Biochemist: The target is DNA recombination-mediator protein A: MSQSIDLINNIDTLAQELATIQQTGSKRIAMLGSRHVPITHQNLIEMMTYALVLAGNRIITSGATGINSAAIKGAMRADPNALTVILPQSLERQPLESRQQLEQVMHLVENPSNDGLSLAEASYLCNKEIISRCQQLICFAYHDSRTLLQTCRDAEEQRKVVTLFYFD

The starting binder is a nanobody: QVQLVESGGGLVQPGGSLRLSCAASGFTSSNYFLYWVRQAPGKGPEWLSHMYLKNGATKYTDSVKGRFTISRDNAKNTLYLQMNSLKPDDTAVYYCVAFDVGGNVKIYWGQGTQVTVSS

Predicted complex (target, then binder):
Amino acid sequence: MSQSIDLINNIDTLAQELATIQQTGSKRIAMLGSRHVPITHQNLIEMMTYALVLAGNRIITSGATGINSAAIKGAMRADPNALTVILPQSLERQPLESRQQLEQVMHLVENPSNDGLSLAEASYLCNKEIISRCQQLICFAYHDSRTLLQTCRDAEEQRKVVTLFYFD
Amino acid sequence: QVQLVESGGGLVQPGGSLRLSCAASGFTSSNYFLYWVRQAPGKGPEWLSHMYLKNGATKYTDSVKGRFTISRDNAKNTLYLQMNSLKPDDTAVYYCVAFDVGGNVKIYWGQGTQVTVSS
């Protein structure tokens, strides 16, 4: 067993610092979910996303209403620098309600080259970009969310950690 | 592994008080948020309060601010929710929830304890 004598007296301190760094969360987490969710579920997602950012994680999401909007609120309450929002098309294509929130996002990625595509095609490309940038995908889906479940399968094929929550 | 067991629910009249307990063990680090969440019949879950184990910081939703207090006894590994000035709208199953925000993100739920506020 070869160990430096210099490290013996500080082994516990070094182990704690490495464990703290590993557990401070510098993970890139994608948050995606259904559009039409009760406000109480949105409040829960907001507070969970707030907790993830306070723990040091970065959040990547899209600009849809519902779960994505709640994740944006939670991340912005904790640290706007930790949030990236990727849009399927330009910001000008977004409904007015969403634009007001999205205009406040510090790291907004628009995809205006996709403005000529259907929203379904643009959203598919956008979801692929989002999961390519993350280490973990957390999905909040109701049982009729086929597109979101496909996104979860795509993320698993790319060897991302996928956590799926069903809401009723 | 994380284990959460709630107790202290029951029937109480409007204006009354209850203290819920959650025996909470198995934490491998301080990177946990401990939540109180409730679910009324036919409704989705509602976040009420949390405590971050790392620094003890707390937060409350507006509907319970000033009436409910989250606290923890570190020696007993027990999370508490002191509920005062209870209203019929507070009737629900109350859950203790642990949210691991370190490594791979995980959520752990207790079994729940029923609180009923009625005349």

How does it sit?

Structural biologist: All structures and binding effects here are computed, not measured, and numbering runs sequentially along each chain. The nanobody covers a largely hydrophobic helical face, the target's Leu44 to Ala55, with its framework and all three binding loops, or CDRs. CDR3 also reaches neighbouring strands, making backbone hydrogen bonds to the target's Lys27 and Gln136. This design is our first reference.

Biochemist: Does binding survive Asn104Pro intact?

Structural biologist: No, it is predicted to weaken. Asn104, in CDR3, packs against the target's Val161, while the proline design has no reliable placement. Proline restricts the backbone, which may disturb the hydrogen bonds made on either side.

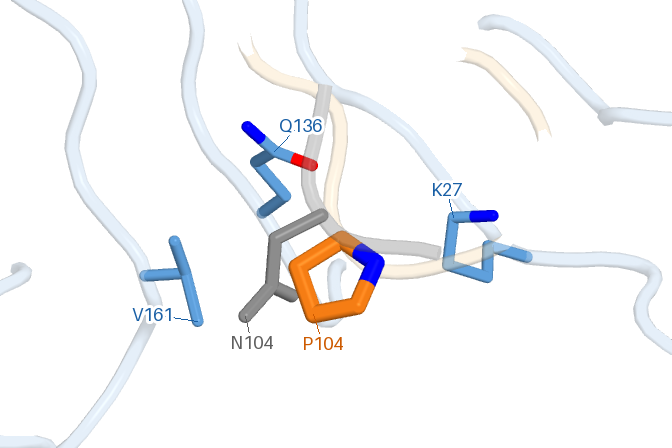
Asn104Pro near the target's Lys27, Gln136 and Val161, with the old side chain gray, the new one orange and target residues blue. Dashes in these pictures mark polar contacts in a single prediction; the description keeps to bonds found in a majority of the models.

Biochemist: Does Ile107His lose or gain affinity?

Structural biologist: It loses predicted affinity. Ile107, in CDR3, rests on the target's Met48 and Phe165; with histidine, the binding position becomes uncertain. A polar ring probably suits those greasy neighbours poorly.

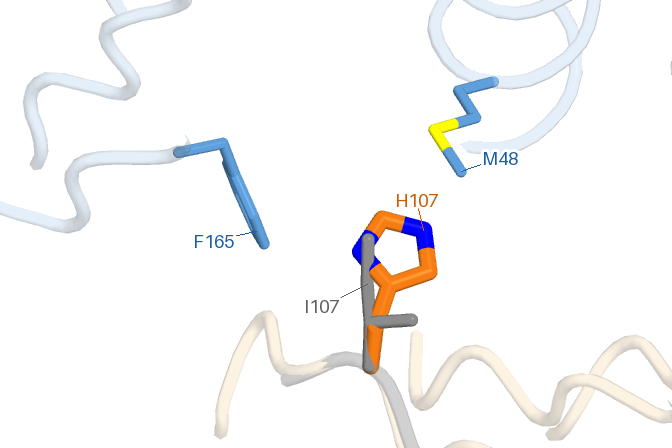
Ile107His laid onto the earlier pose, with the target's Met48 and Phe165.

Biochemist: Claim: Val105Ile binds better than the reference. Agree or disagree?

Structural biologist: Agree, it is predicted to bind better, and becomes the reference. This CDR3 side chain keeps the target's Leu52, Gln136 and Ile138 and adds Ile29. The backbone hydrogen bond to Gln136 disappears, but the extra carbon seems to compensate by filling hydrophobic space.

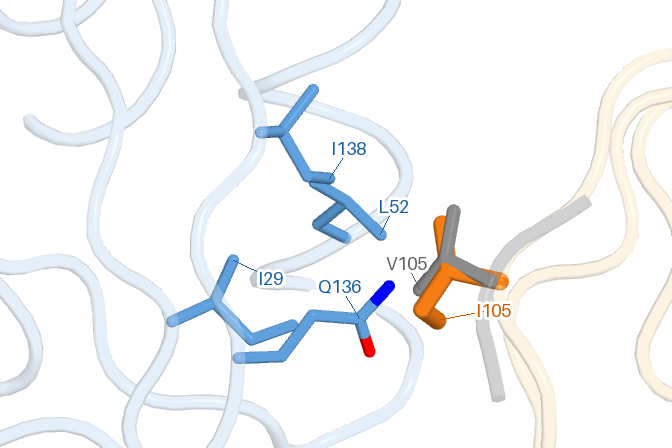
Val105Ile with the target's Ile29, Leu52, Gln136 and Ile138.

Biochemist: I'm worried Phe99Gly might wreck binding. Should I be?

Structural biologist: Yes, binding is predicted to worsen sharply. The CDR3 ring lies across the target's Met48, Ala51 and Leu52. Glycine gives no dependable pose, presumably because it leaves that central patch uncovered.

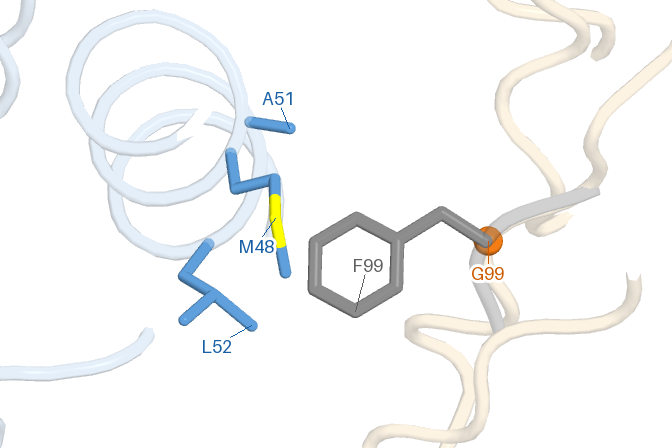
Phe99Gly laid onto the earlier pose, with the target's Met48, Ala51 and Leu52.

Biochemist: Where does Gly103Leu stand relative to the reference?

Structural biologist: Far ahead in the predictions, so it takes over. The CDR3 glycine offers only a backbone hydrogen bond to the target's Lys27. Leucine keeps it and packs against the target's Ile21, while the binder's Gly102 gains its own backbone bond to Lys27. New hydrophobic contact and a better-secured loop probably both help.

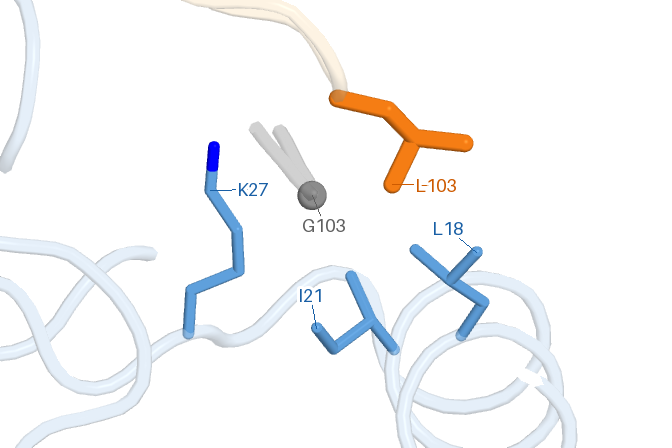
Gly103Leu with the target's Leu18, Ile21 and Lys27.

Biochemist: Does binding come through His50Val intact?

Structural biologist: No, it weakens greatly in the prediction. The binder's His50, in CDR2, lies against the target's Tyr50, and the valine design finds no convincing pose. A short, branched side chain may be a poor substitute for a flat ring there.

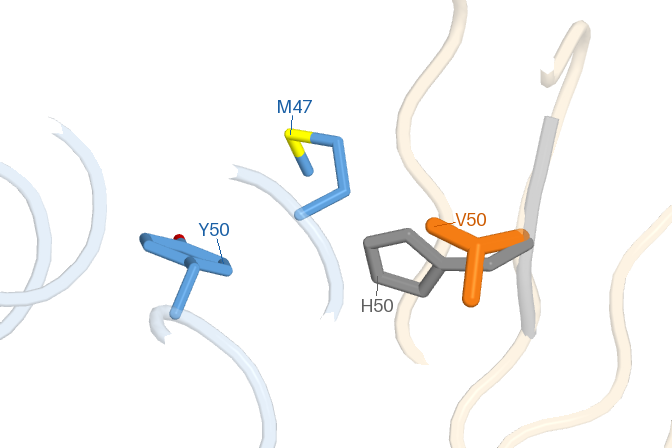
His50Val laid onto the earlier pose, with the target's Met47 and Tyr50.

Biochemist: Is Lys106Asp a loss or a gain in affinity?

Structural biologist: A large predicted loss, with no trustworthy pose. Lys106, in CDR3, has no steady target contact, so contacts don't explain it. Reversing the charge might unsettle the loop or repel the target's nearby Asp6, but that is conjecture.

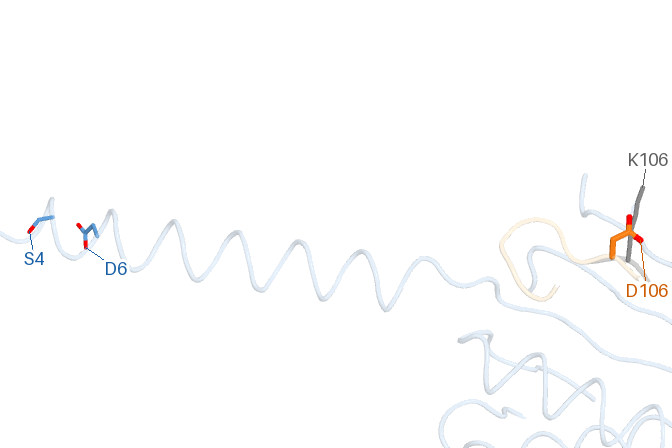
Lys106Asp with the target's Ser4 and Asp6.

Biochemist: Suppose I claim Phe99Leu is a better binder than the reference. Do you agree?

Structural biologist: I disagree; its modelled binding is far worse. Leucine retains the target's Met48 but loses Ala51 and Leu52. Taken with the glycine result, this suggests the position needs the ring's breadth as well as its hydrophobicity.

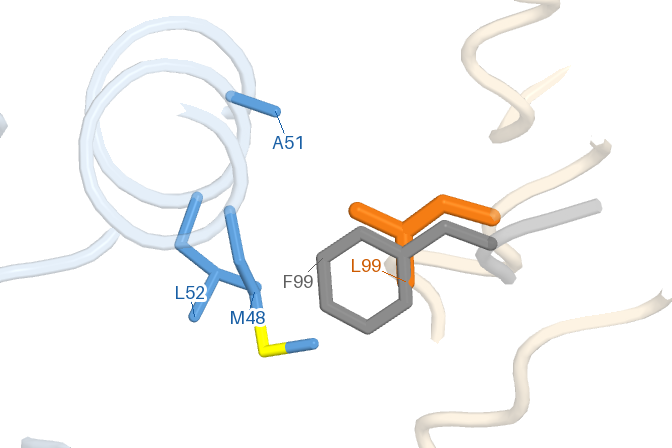
Phe99Leu with the target's Met48, Ala51 and Leu52.

Biochemist: Should I worry that Tyr52Gln spoils binding?

Structural biologist: Yes, it is expected to bind much less well. The binder's Tyr52, in CDR2, only grazes the target's Ala55, and glutamine just brushes Leu54. Such faint contacts hardly account for the drop; perhaps the ring supports neighbouring binder residues.

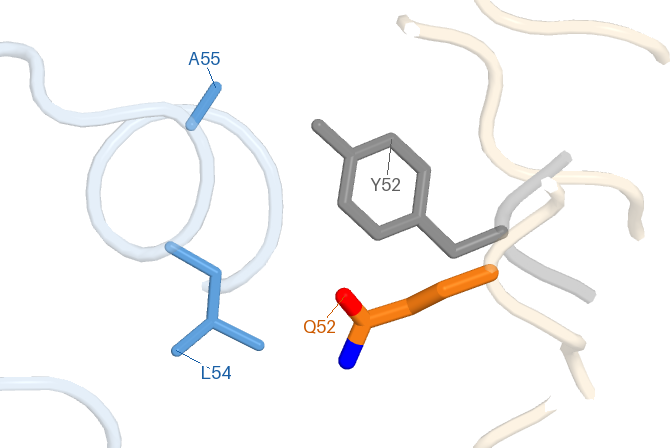
Tyr52Gln with the target's Leu54 and Ala55.

Biochemist: How does Phe33Gln compare with the reference?

Structural biologist: It falls far behind in predicted binding. Phe33, in CDR1, covers the target's Ala51 and Leu54, and with glutamine the complex is no longer confidently placed. Those nonpolar side chains offer an amide no hydrogen-bond partner, a likely reason.

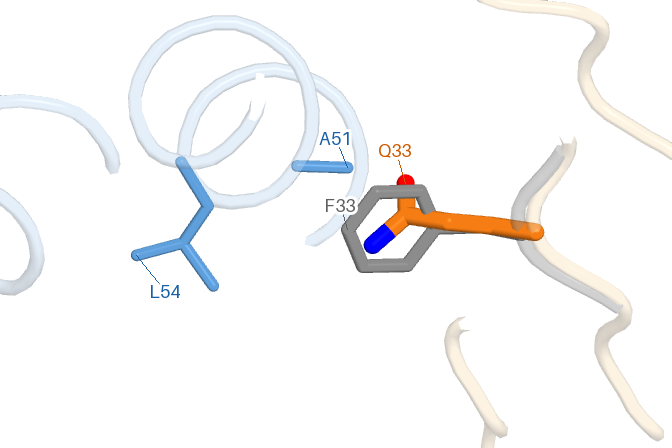
Phe33Gln laid onto the earlier pose, with the target's Ala51 and Leu54.

Biochemist: Does binding survive Ala57Gly?

Structural biologist: Yes, and it is predicted to improve, making this the reference. Neither residue at this CDR2 position touches the target consistently, so the contacts give no explanation. Glycine may let the loop settle more comfortably.

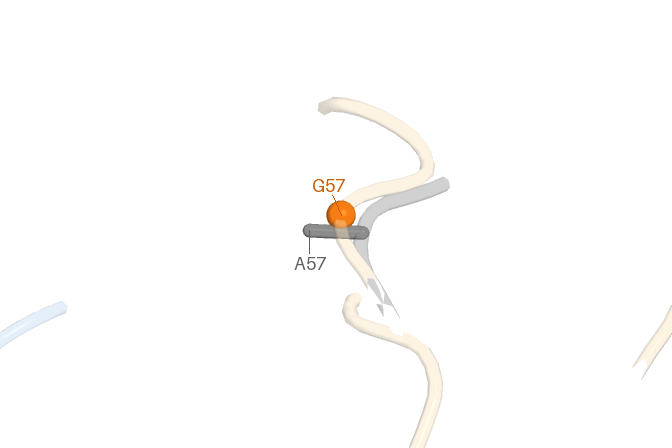
Ala57Gly, with no target residue close enough to be drawn.

Biochemist: Does Val101Ile gain or lose affinity?

Structural biologist: It loses a great deal of computed affinity. Val101, in CDR3, nestles against the target's Leu52 and Ala55, whereas isoleucine yields no reliable pose. Both are hydrophobic, so I infer there is little room for another carbon.

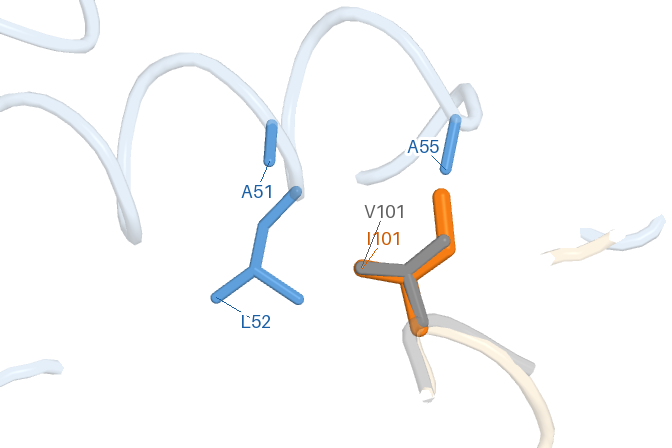
Val101Ile laid onto the earlier pose, with the target's Ala51, Leu52 and Ala55.

Biochemist: Claim: Ile107Leu outbinds the reference. Agree or disagree?

Structural biologist: Agree, it binds better in the prediction and is the new reference. The side chain trades the target's Met48 and Phe165 for Leu44. Unlike histidine, leucine keeps the position nonpolar, and its different branching may fit the helix better.

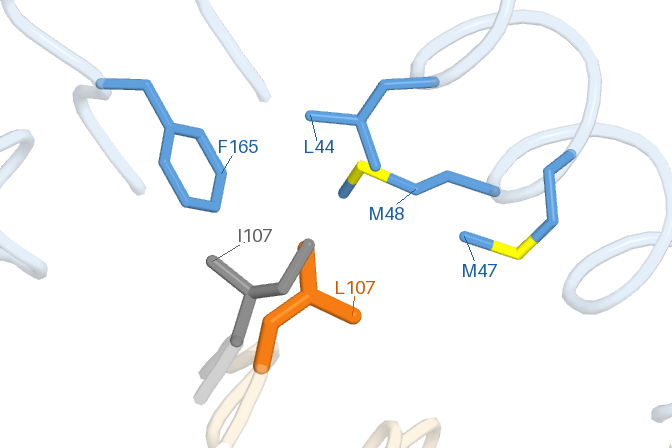
Ile107Leu with the target's Leu44, Met47, Met48 and Phe165.

Biochemist: I'm worried about Val101Asp. Should I be?

Structural biologist: Yes, predicted binding is much worse. Valine's fit against the target's Leu52 and Ala55 gives way to an uncertain pose. Aspartate is close in size but would probably bury a charge, so this site seems selective for both shape and chemistry.

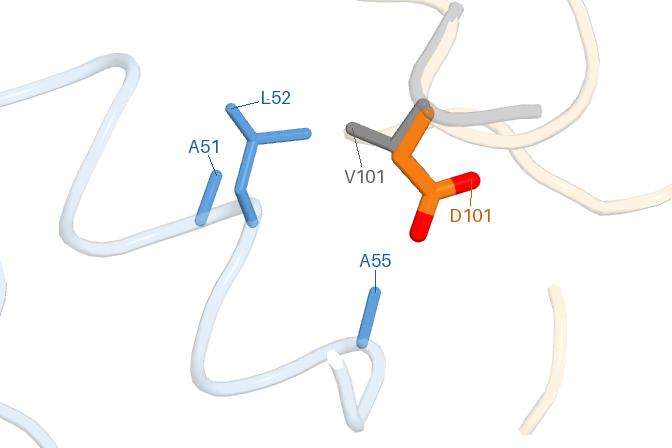
Val101Asp laid onto the earlier pose, with the target's Ala51, Leu52 and Ala55.

Biochemist: Where does His50Pro stand?

Structural biologist: Far behind the reference in modelled binding. By now the histidine only skims the target's Tyr50 and Leu54. With proline the nanobody sits differently, and the new residue just grazes the target's Arg77. Since valine also fares badly, histidine may help shape the binding face beyond its light contacts.

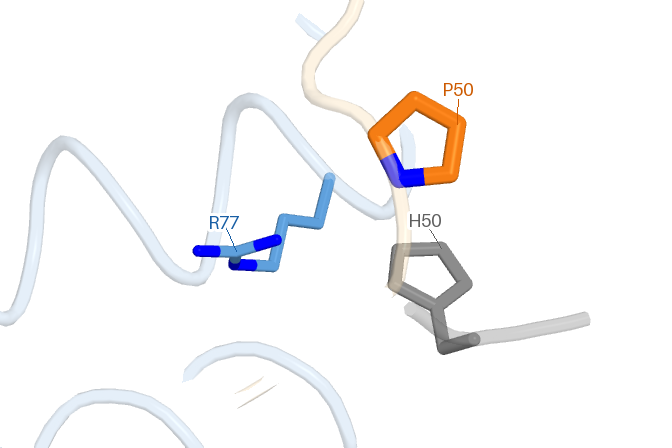
His50Pro with the target's Arg77, the old binder laid onto the new pose.

Biochemist: Which design is best overall?

Structural biologist: The one carrying Ala57Gly + Gly103Leu + Val105Ile + Ile107Leu, predicted to bind far better than the start, with a confident interface. Some contacts have shifted along the way: Leu103 now rests on the target's Leu18, and Ile105 on its Ile138.

Its sequence is: QVQLVESGGGLVQPGGSLRLSCAASGFTSSNYFLYWVRQAPGKGPEWLSHMYLKNGGTKYTDSVKGRFTISRDNAKNTLYLQMNSLKPDDTAVYYCVAFDVGLNIKLYWGQGTQVTVSS

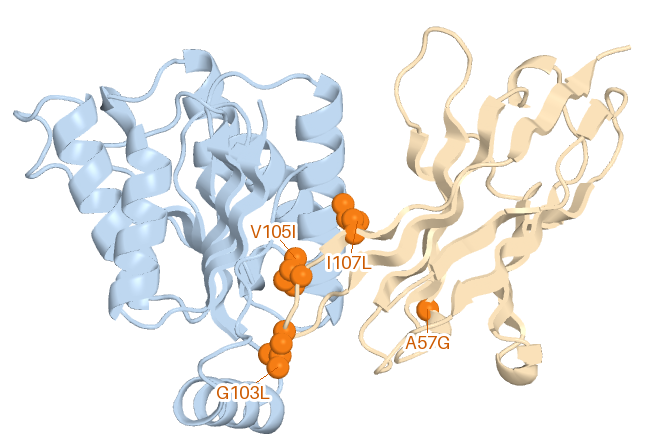
The whole final complex, with the target pale blue, the binder pale orange and side chains that differ from the start as orange spheres.

Biochemist: So what does this target want from a binder?

Structural biologist: The predictions favor closely fitted hydrophobic cover for its helical face. That means aromatic rings at binder positions 33 and 99, over the target's Met48, Ala51, Leu52 and Leu54, and a small valine at 101 against its Leu52 and Ala55. The binder's Tyr35, Pro45, Trp47 and Lys59 extend the interface, though no edit tests them.

Further along CDR3, they favor aliphatic side chains: leucine at 103, isoleucine at 105 and leucine at 107, with the backbone hydrogen-bonded to the target's Lys27. In CDR2, they prefer glycine at 57 and keeping His50 and Tyr52.

They disfavor shrinking the rings, enlarging Val101, putting polar or charged groups at 33, 101 or 107, proline at 50 or 104, and aspartate at 106. Even a residue with little target contact may be costly to replace.